Scientist: The target is a DUF2470 domain-containing protein from Prochlorococcus, possibly just one domain: MNNDHKDTLKSFASFYGDLSNPINVKMISITPKLMKLEVDGENLDIYFDHTLIDSKDAHKTLVDMANSLSSSN

The starting binder is an antibody Fv: VH: EVQLQQSGPDLVKPGASVKISCKTSGYTSNYGAMHWVKQSHGKSLEWIGGISFLSGRISYNQKFKDKATMTVDKSSSTGYMELRSLTSEDSAVYYCTRPPERSTIPNIAAYWGQGTLVTVSS VL: DIQMTQTTSSLSASLGDRVTITCSASQGIDNELNWYQQKPDGTVKLLIYYASNLQSGVPSRFSGSGSGTDYSLTISNLEPEDIATYYCQQDYTDLWTFGGGTKLEIK

Predicted complex (target, then binder):
């Protein structure tokens, strides 16, 4: 994926993960309950507000989470 | 500190509708869901459904999908549940509940409103 | 649906006692089991989440244990404010289900 995804992942780690200064953020995996990120060499779990039912739900959920940050900021 | 404040008790006639409010204070974001739970007198707790403040996504217990309608108002951090076509079987205390504000904690019923008594009588 | 069973509906104990309340699920729920306290005035409070994690602000005399289908809530030193009904609940699925409750009374 491109650099736009990296900026989004930093925002997820900062806002949803409650981290003050995430620098290197990678997506490790997504389960029905959470996304797992690696932030500066350490694991971070971010829980969704529902259980994902399929990959379409996963995509929409991530888009909704990203859009929420854009309107807040 | 997070607080969920529910609207006051309602005494209503059969066939009418009632709308219960639940206002969240102490959250810094509108992420997460609000869930509603029913407790008839002397009975256990029964999940009605949940609604996302983020997306508006709704999940209903099938038992209640034709009875309850949930909505949210993000700007006031308030959720609503409307119960329609009331019968004596709907007489209960209704609770709202919300998860921890931090998304690093599982979506659990961490905070509860004080409950709203609904009494359906003729 | 996942059924949650609390076989003891009512329990009497003395102040200072160690009290254990049990809960079983109709299938494995991977420790996604929560415990709630409902006071006589109707106030509901989360005590334990994910089988064994103590919620912030809950006294350390409360603890949870178990796995698979069988779970327990323990109060290690019963106090007067512990008079309540205790419910287990699974959130393994989004269709939450609760146990029937265990009412704890002080002798």
């Amino acid at each position: 994926m491109n650099n736009d995804h990296k900026d989004t992942l930093k925002s997820f780690a900062s806002f949803y993960g409650d981290l003050s200064n995430p620098i290197n953020v990678k997506m490790i995996s997504i389960t029905p309950k959470l996304m797992k990120l690696e932030v500066d060499g350490e694991n971070l779990d971010i829980y969704f507000d529902h259980t994902l039912i399929d990959s379409k739900d996963a995509h929409k959920t991530l888009v909704d989470m990203a859009n929420s940050l854009s309107s807040s900021n | 500190e997070v607080q969920l404040q529910q609207s006051g008790p309602d005494l209503v006639k059969p066939g009418a509708s009632v709308k219960i409010s639940c206002k969240t204070s102490g959250y810094t974001s509108n992420y997460g869901a609000m869930h509603w739970v029913k407790q008839s007198h002397g009975k256990s707790l029964e999940w009605i459904g949940g609604i996302s403040f983020l997306s508006g996504r709704i999940s209903y217990n099938q038992k209640f999908k034709d009875k309850a309608t949930m909505t949210v108002d993000k700007s006031s951090s308030t959720g609503y549940m409307e119960l329609r076509s009331l019968t004596s079987e709907d007489s209960a205390v209704y609770y709202c509940t919300r998860p921890p504000e931090r998304s690093t904690i599982p979506n659990i019923a961490a905070y509860w409103g004080q409950g709203t008594l609904v009494t359906v009588s003729s | 649906d996942i059924q949650m069973t609390q076989t003891t509906s009512s329990l009497s104990a003395s102040l200072g006692d160690r009290v254990t309340i049990t809960c079983s699920a109709s299938q494995g729920i991977d420790n996604e089991l929560n415990w709630y306290q409902q006071k006589p005035d109707g106030t509901v409070k989360l005590l334990i989440y994910y089988a064994s994690n103590l919620q912030s602000g809950v006294p350390s005399r409360f603890s949870g244990s178990g796995s698979g289908t069988d779970y327990s809530l323990t109060i290690s030193n019963l106090e007067p404010e512990d008079i309540a009904t205790y419910y287990c609940q699974q959130d393994y699925t989004d269709l939450w289900t609760f146990g029937g409750g265990t009412k704890l009374e002080i002798k």

How does it sit?

Colleague: Structures and binding effects here are model predictions, so experiments could disagree. H: and L: mark the heavy and light chains, each numbered sequentially; target residues have no prefix. CDR-H3 lies against Y16, G17 and the strand residue Y47. All the heavy-chain CDRs meet at D49, and CDR-H2 also reaches helical D64 and M65. The light chain meets loop residues K33 and T51.

Scientist: With that as the reference, take S to K at position H:52 and D to Q at L:91. The serine hydrogen-bonds to D49, and the aspartate has a backbone hydrogen bond with K33.

Colleague: Computed binding goes down sharply, with no reliable placement. Lysine may be too long here despite its complementary charge, but either mutation could be responsible.

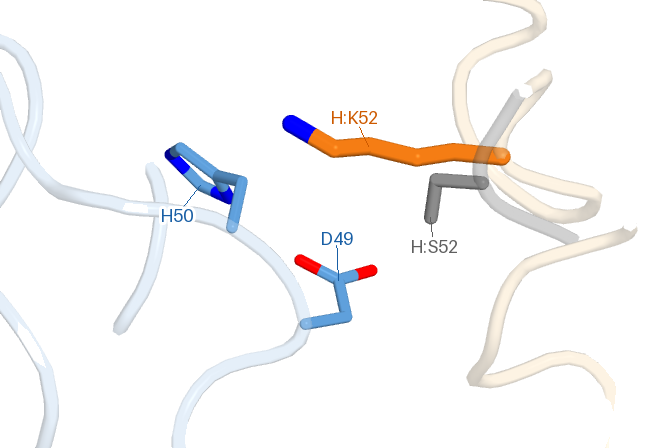
S to K at H:52 near D49 and H50, with the old side chain gray, the new one orange and target residues blue. Each close-up shows one of several predicted models, with close polar atoms joined by dashes; the description keeps to bonds found in a majority of the models.

Scientist: What about G to I at H:32, which grazes D49, and E to R at L:32, which salt-bridges K33?

Colleague: That is a poorer predicted binder. The isoleucine finds no lasting contact, and the arginine rests against K33, probably replacing attraction with repulsion.

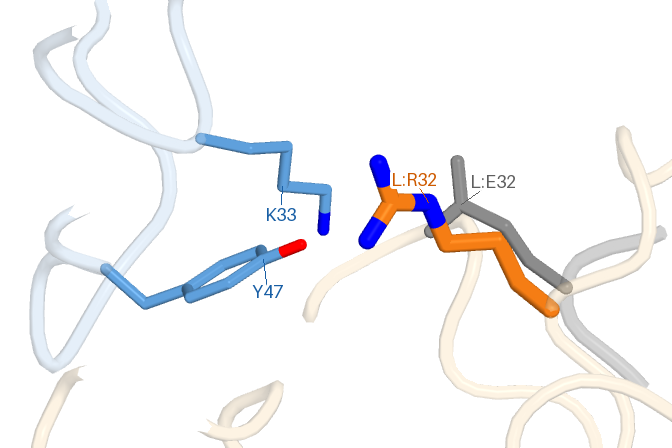
E to R at L:32, with K33 and Y47.

Scientist: And S to A at H:55, which brushes D64, with D to S at L:91, beside K33?

Colleague: Computed binding falls. The alanine skims K60 and D64, and the serine keeps the backbone bond. Losing negative charge near K33 may be the cost.

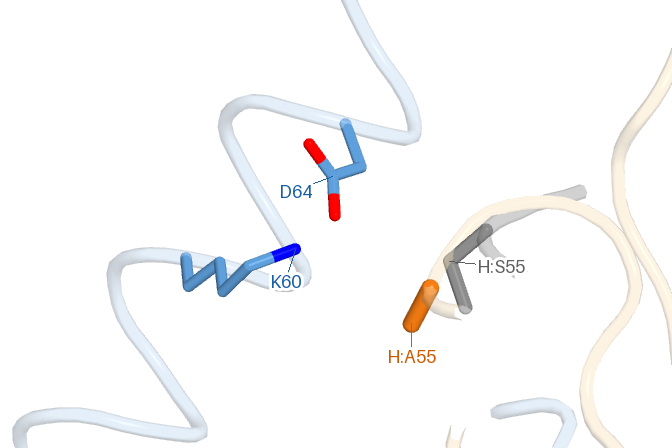
S to A at H:55, with K60 and D64.

Scientist: In CDR-H2, consider L to A at H:54, which lies against D64 and M65, and R to L at H:57, against H50.

Colleague: The pair makes a poorer predicted binder. The new leucine still meets H50, but alanine seems too short to cover the helix.

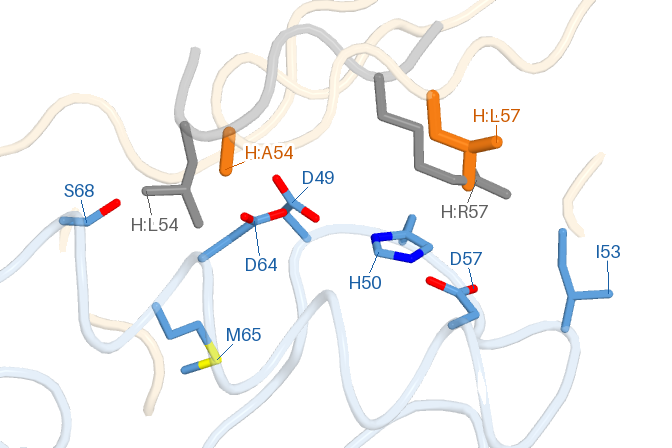
R to L at H:57 and L to A at H:54, with D49, H50, D64 and M65.

Scientist: How about A to N at H:33, which grazes D49, and Y to F at L:92, which has a backbone bond with K33?

Colleague: Computed binding hardly moves. The asparagine bonds to D49's backbone, and phenylalanine keeps the K33 bond, which needs no hydroxyl. CDR-H3 gains contact with F15 but loses some with Y16, G17 and Y47, perhaps an even trade.

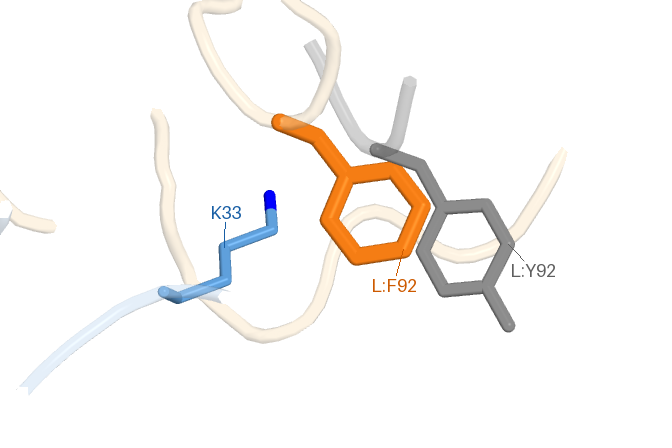
Y to F at L:92, with K33.

Scientist: Take L to V at H:54, on D64 and M65, with N to S at H:107, on D49.

Colleague: Computed binding goes down. Serine still meets D49, but valine loses the helix packing, as alanine does. Leucine's reach probably matters.

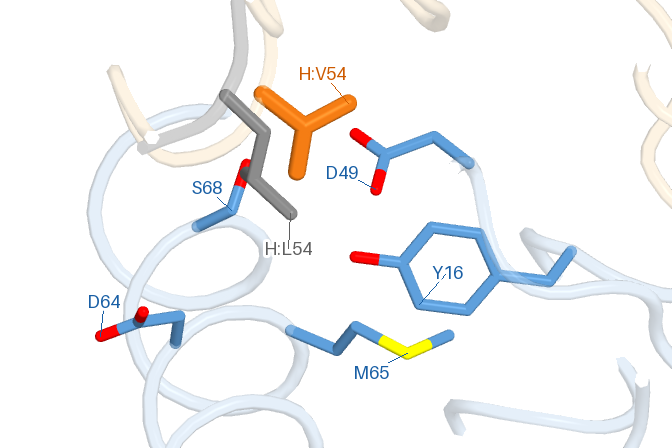
L to V at H:54, with Y16, D64, M65 and S68.

Scientist: What of R to N at H:57, against H50, and S to Y at H:103, which touches Y16 and pairs backbones with Y47?

Colleague: It is a comparable predicted binder. Asparagine hydrogen-bonds to H50, and tyrosine retains the serine's contacts. Main-chain pairing likely leaves the side chain free to vary.

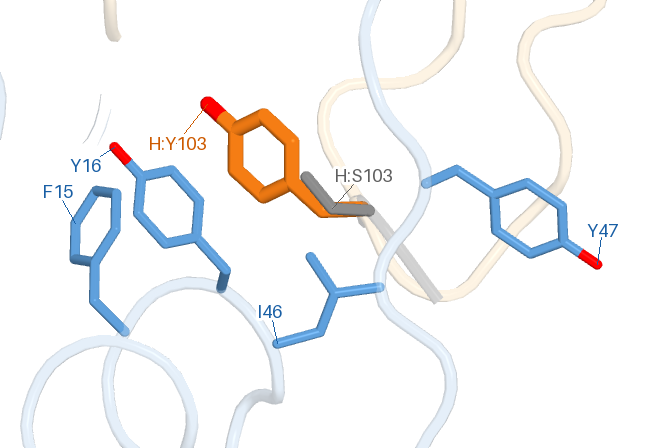
S to Y at H:103, with Y16 and Y47.

Scientist: Then P to V at H:106, which rests on Y47, and D to E at L:94, which hydrogen-bonds to T51's backbone and side chain?

Colleague: This is a much poorer predicted binder, with an uncertain pose. Proline may brace CDR-H3, and glutamate may overshoot T51; the design cannot separate these.

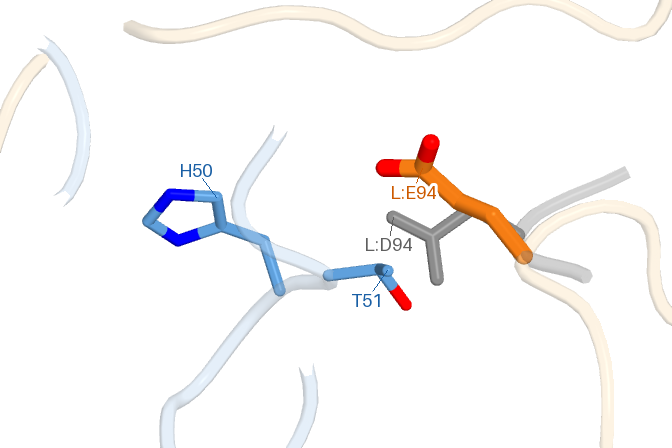
D to E at L:94, with H50 and T51.

Scientist: Within CDR-H3, what about P to R at H:99, which has no stable contact, and S to Q at H:103, by Y16 and Y47?

Colleague: Computed binding stays about level. Arginine only skims Y47 and F48, while glutamine preserves the packing and backbone pairing, again suggesting a tolerant position.

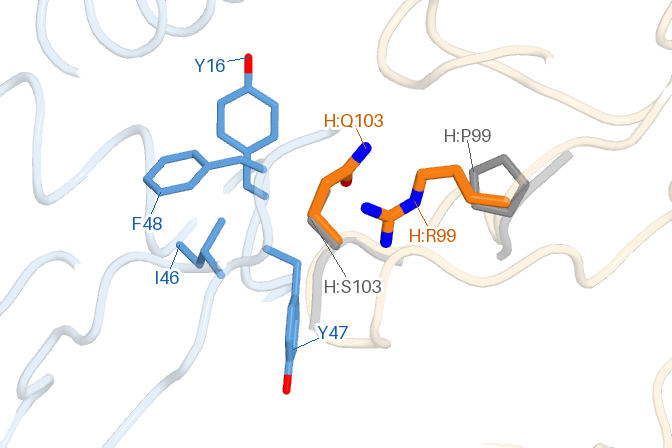
S to Q at H:103 and P to R at H:99, with Y16, Y47 and F48.

Scientist: Consider G to N at H:32, at the edge of D49, and D to A at L:94, bonded to T51.

Colleague: Computed binding goes up, and this becomes the reference. Asparagine still only grazes D49, and alanine gives up the T51 bonds. H:A33 now meets D49, and H:R57 leaves H50 to salt-bridge D64. Those shifts may help, but the mutated residues' own contacts don't explain the gain.

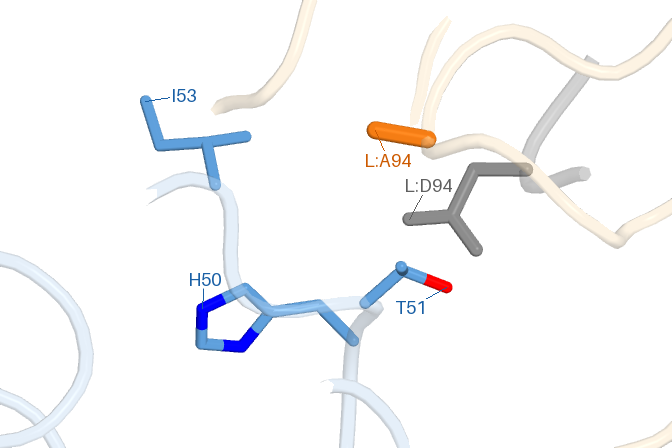
D to A at L:94, with H50, T51 and I53.

Scientist: From there, Y to E at L:92, now just brushing K33 and T51, and A to M at L:94, brushing T51 and I53?

Colleague: The result is a poorer predicted binder. Glutamate forms no salt bridge with K33. Methionine reaches I53, but H:R57 loses its D64 bridge, which may outweigh that.

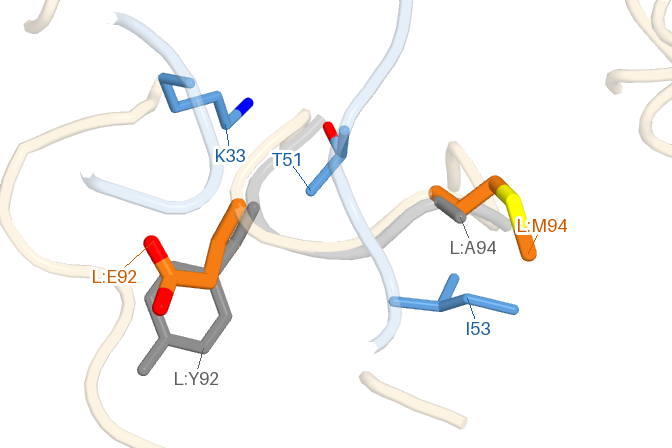
A to M at L:94 and Y to E at L:92, with K33, T51 and I53.

Scientist: And S to M at H:103, by Y16 and Y47, with A to D at L:94, reverting the residue that skims T51 and I53?

Colleague: That is a better predicted binder and the new reference, still carrying H:N32. Methionine keeps the backbone pairing and offers Y16 a nonpolar surface. Aspartate restores the T51 bonds and meets H50. Either could help, even though H:R57 trades D64 for H50.

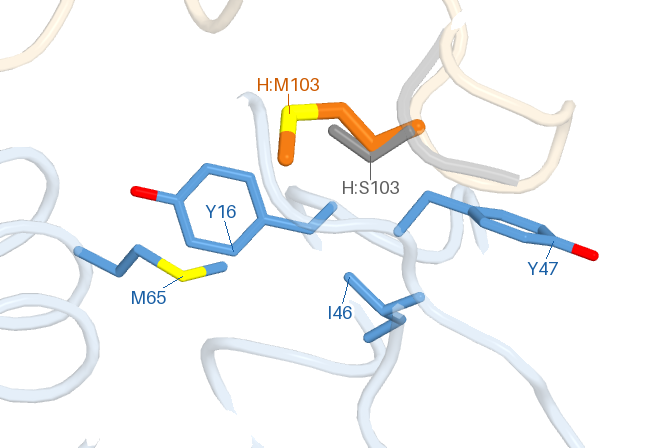
S to M at H:103, with Y16, Y47 and M65.

Scientist: What about S to W at H:29, which has no persistent contact, and I to K at H:105, which grazes Y47?

Colleague: Computed binding rises, so both mutations join the reference. Tryptophan lies against F15 and Y16, while lysine stays peripheral. Burying aromatic surface is a plausible cause, though H:R57 also gains a hydrogen bond to H50 and a salt bridge to D57.

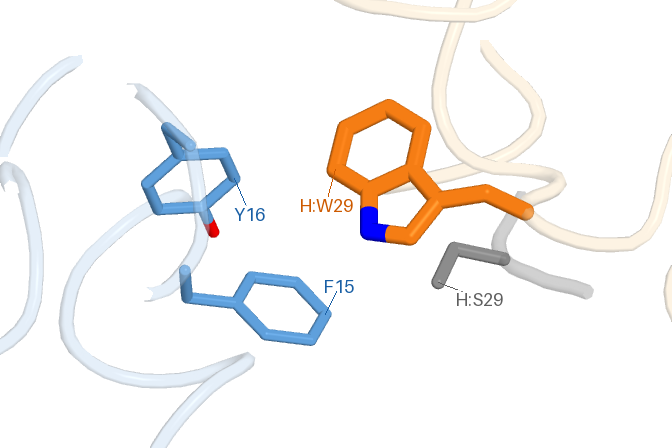
S to W at H:29, with F15 and Y16.

Scientist: Take R to Y at H:102, now lightly touching F15 and D18, and P to A at H:106, on Y47.

Colleague: Computed binding drops steeply. Tyrosine meets D18 without a complementary charge, alanine scarcely reaches Y47, and the L:D91 salt bridge to K33 present in the reference disappears. Without proline, the loop may sit differently.

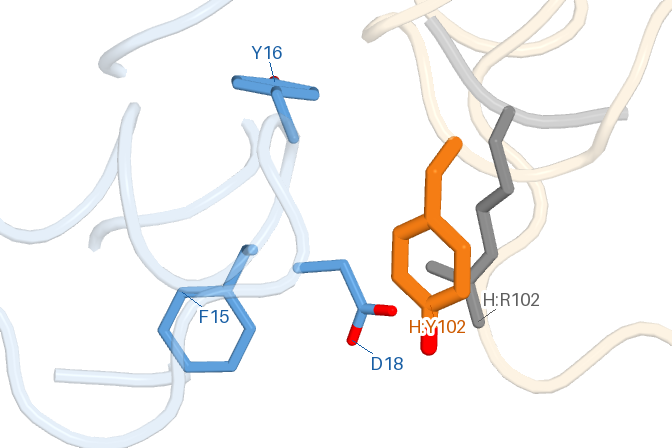
R to Y at H:102, with F15, Y16 and D18.

Scientist: How about A to F at H:33, just touching D49, and T to S at L:93, just touching T51?

Colleague: It is a far poorer predicted binder. Serine's contact stays faint, phenylalanine presses on D49, and H:S55 loses its packing on D64. A large nonpolar ring may crowd the carboxylate, where the smaller, polar asparagine seemed tolerated.

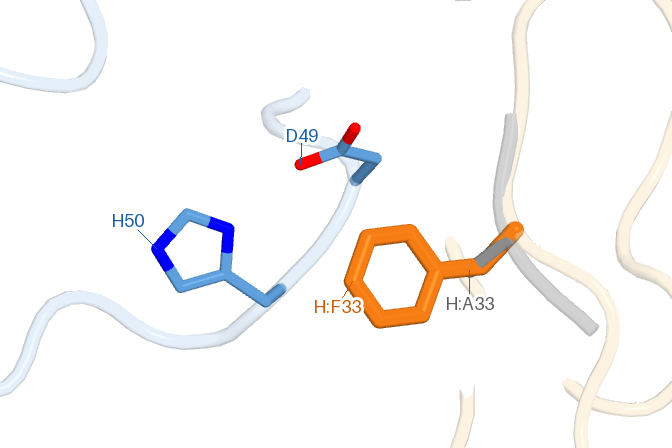
A to F at H:33, with D49 and H50.

Scientist: And P to S at H:106, on Y47, with D to A at L:91, which has both a backbone bond and a salt bridge with K33?

Colleague: Computed binding goes far down, and no dependable pose emerges. Every design replacing either residue loses ground, suggesting the ring and the charge matter, though neither is changed alone.

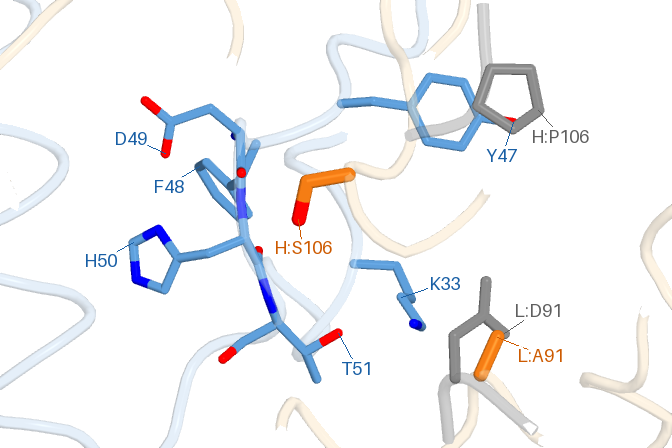
P to S at H:106 and D to A at L:91, laid onto the reference's pose, with K33 and Y47.

Scientist: What of R to F at H:57, which engages H50 and D57, and D to L at L:94, which touches H50 and bonds to T51's backbone?

Colleague: The design is a poorer predicted binder. Phenylalanine stays on H50 and leucine finds I53, but the polar bonds vanish and H:L54 loses D64, M65 and S68. Nonpolar contact apparently doesn't compensate.

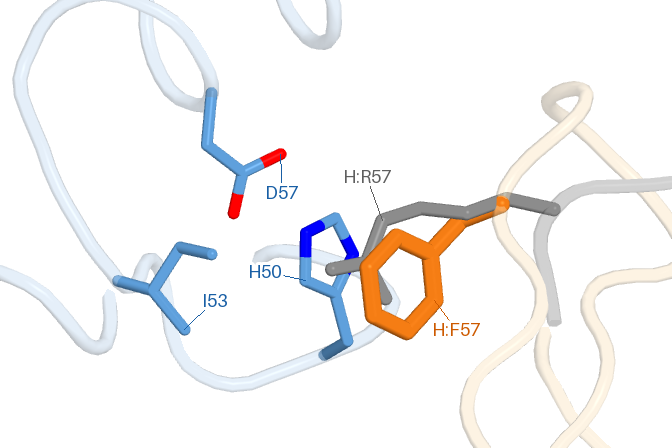
R to F at H:57, with H50, I53 and D57.

Scientist: Which design is best overall?

Colleague: The one with H:W29, H:N32, H:M103 and H:K105, a far better predicted binder than the start, with a confidently modelled interface: VH: EVQLQQSGPDLVKPGASVKISCKTSGYTWNYNAMHWVKQSHGKSLEWIGGISFLSGRISYNQKFKDKATMTVDKSSSTGYMELRSLTSEDSAVYYCTRPPERMTKPNIAAYWGQGTLVTVSS VL: DIQMTQTTSSLSASLGDRVTITCSASQGIDNELNWYQQKPDGTVKLLIYYASNLQSGVPSRFSGSGSGTDYSLTISNLEPEDIATYYCQQDYTDLWTFGGGTKLEIK

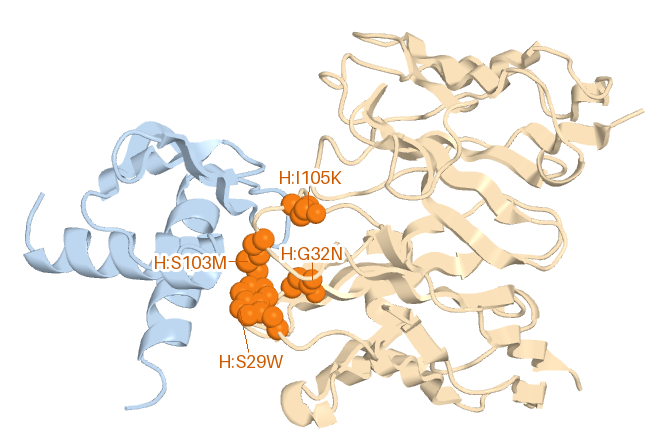
The final complex, with the target pale blue, the binder pale orange and side chains differing from the start as orange spheres.

Scientist: So what does this target want?

Colleague: Since mutations come in pairs, individual roles remain inferences. The predictions favor an aromatic at H:29 over F15 and Y16, leucine at H:54 across the D64 helix, and proline at H:106 on Y47. H:103 pairs its backbone with Y47 and accepts varied side chains, with methionine in the best design. D49 suits compact polar partners, H:S52 and H:N107. The remaining polar contacts favor arginine at H:57 for H50 and D57, acids at L:32 and L:91 near K33, and aspartate at L:94 for T51.

They argue against bulk beside D49, positive charge facing K33, shortening H:L54, replacing H:P106, and large nonpolar residues at H:57 or L:94.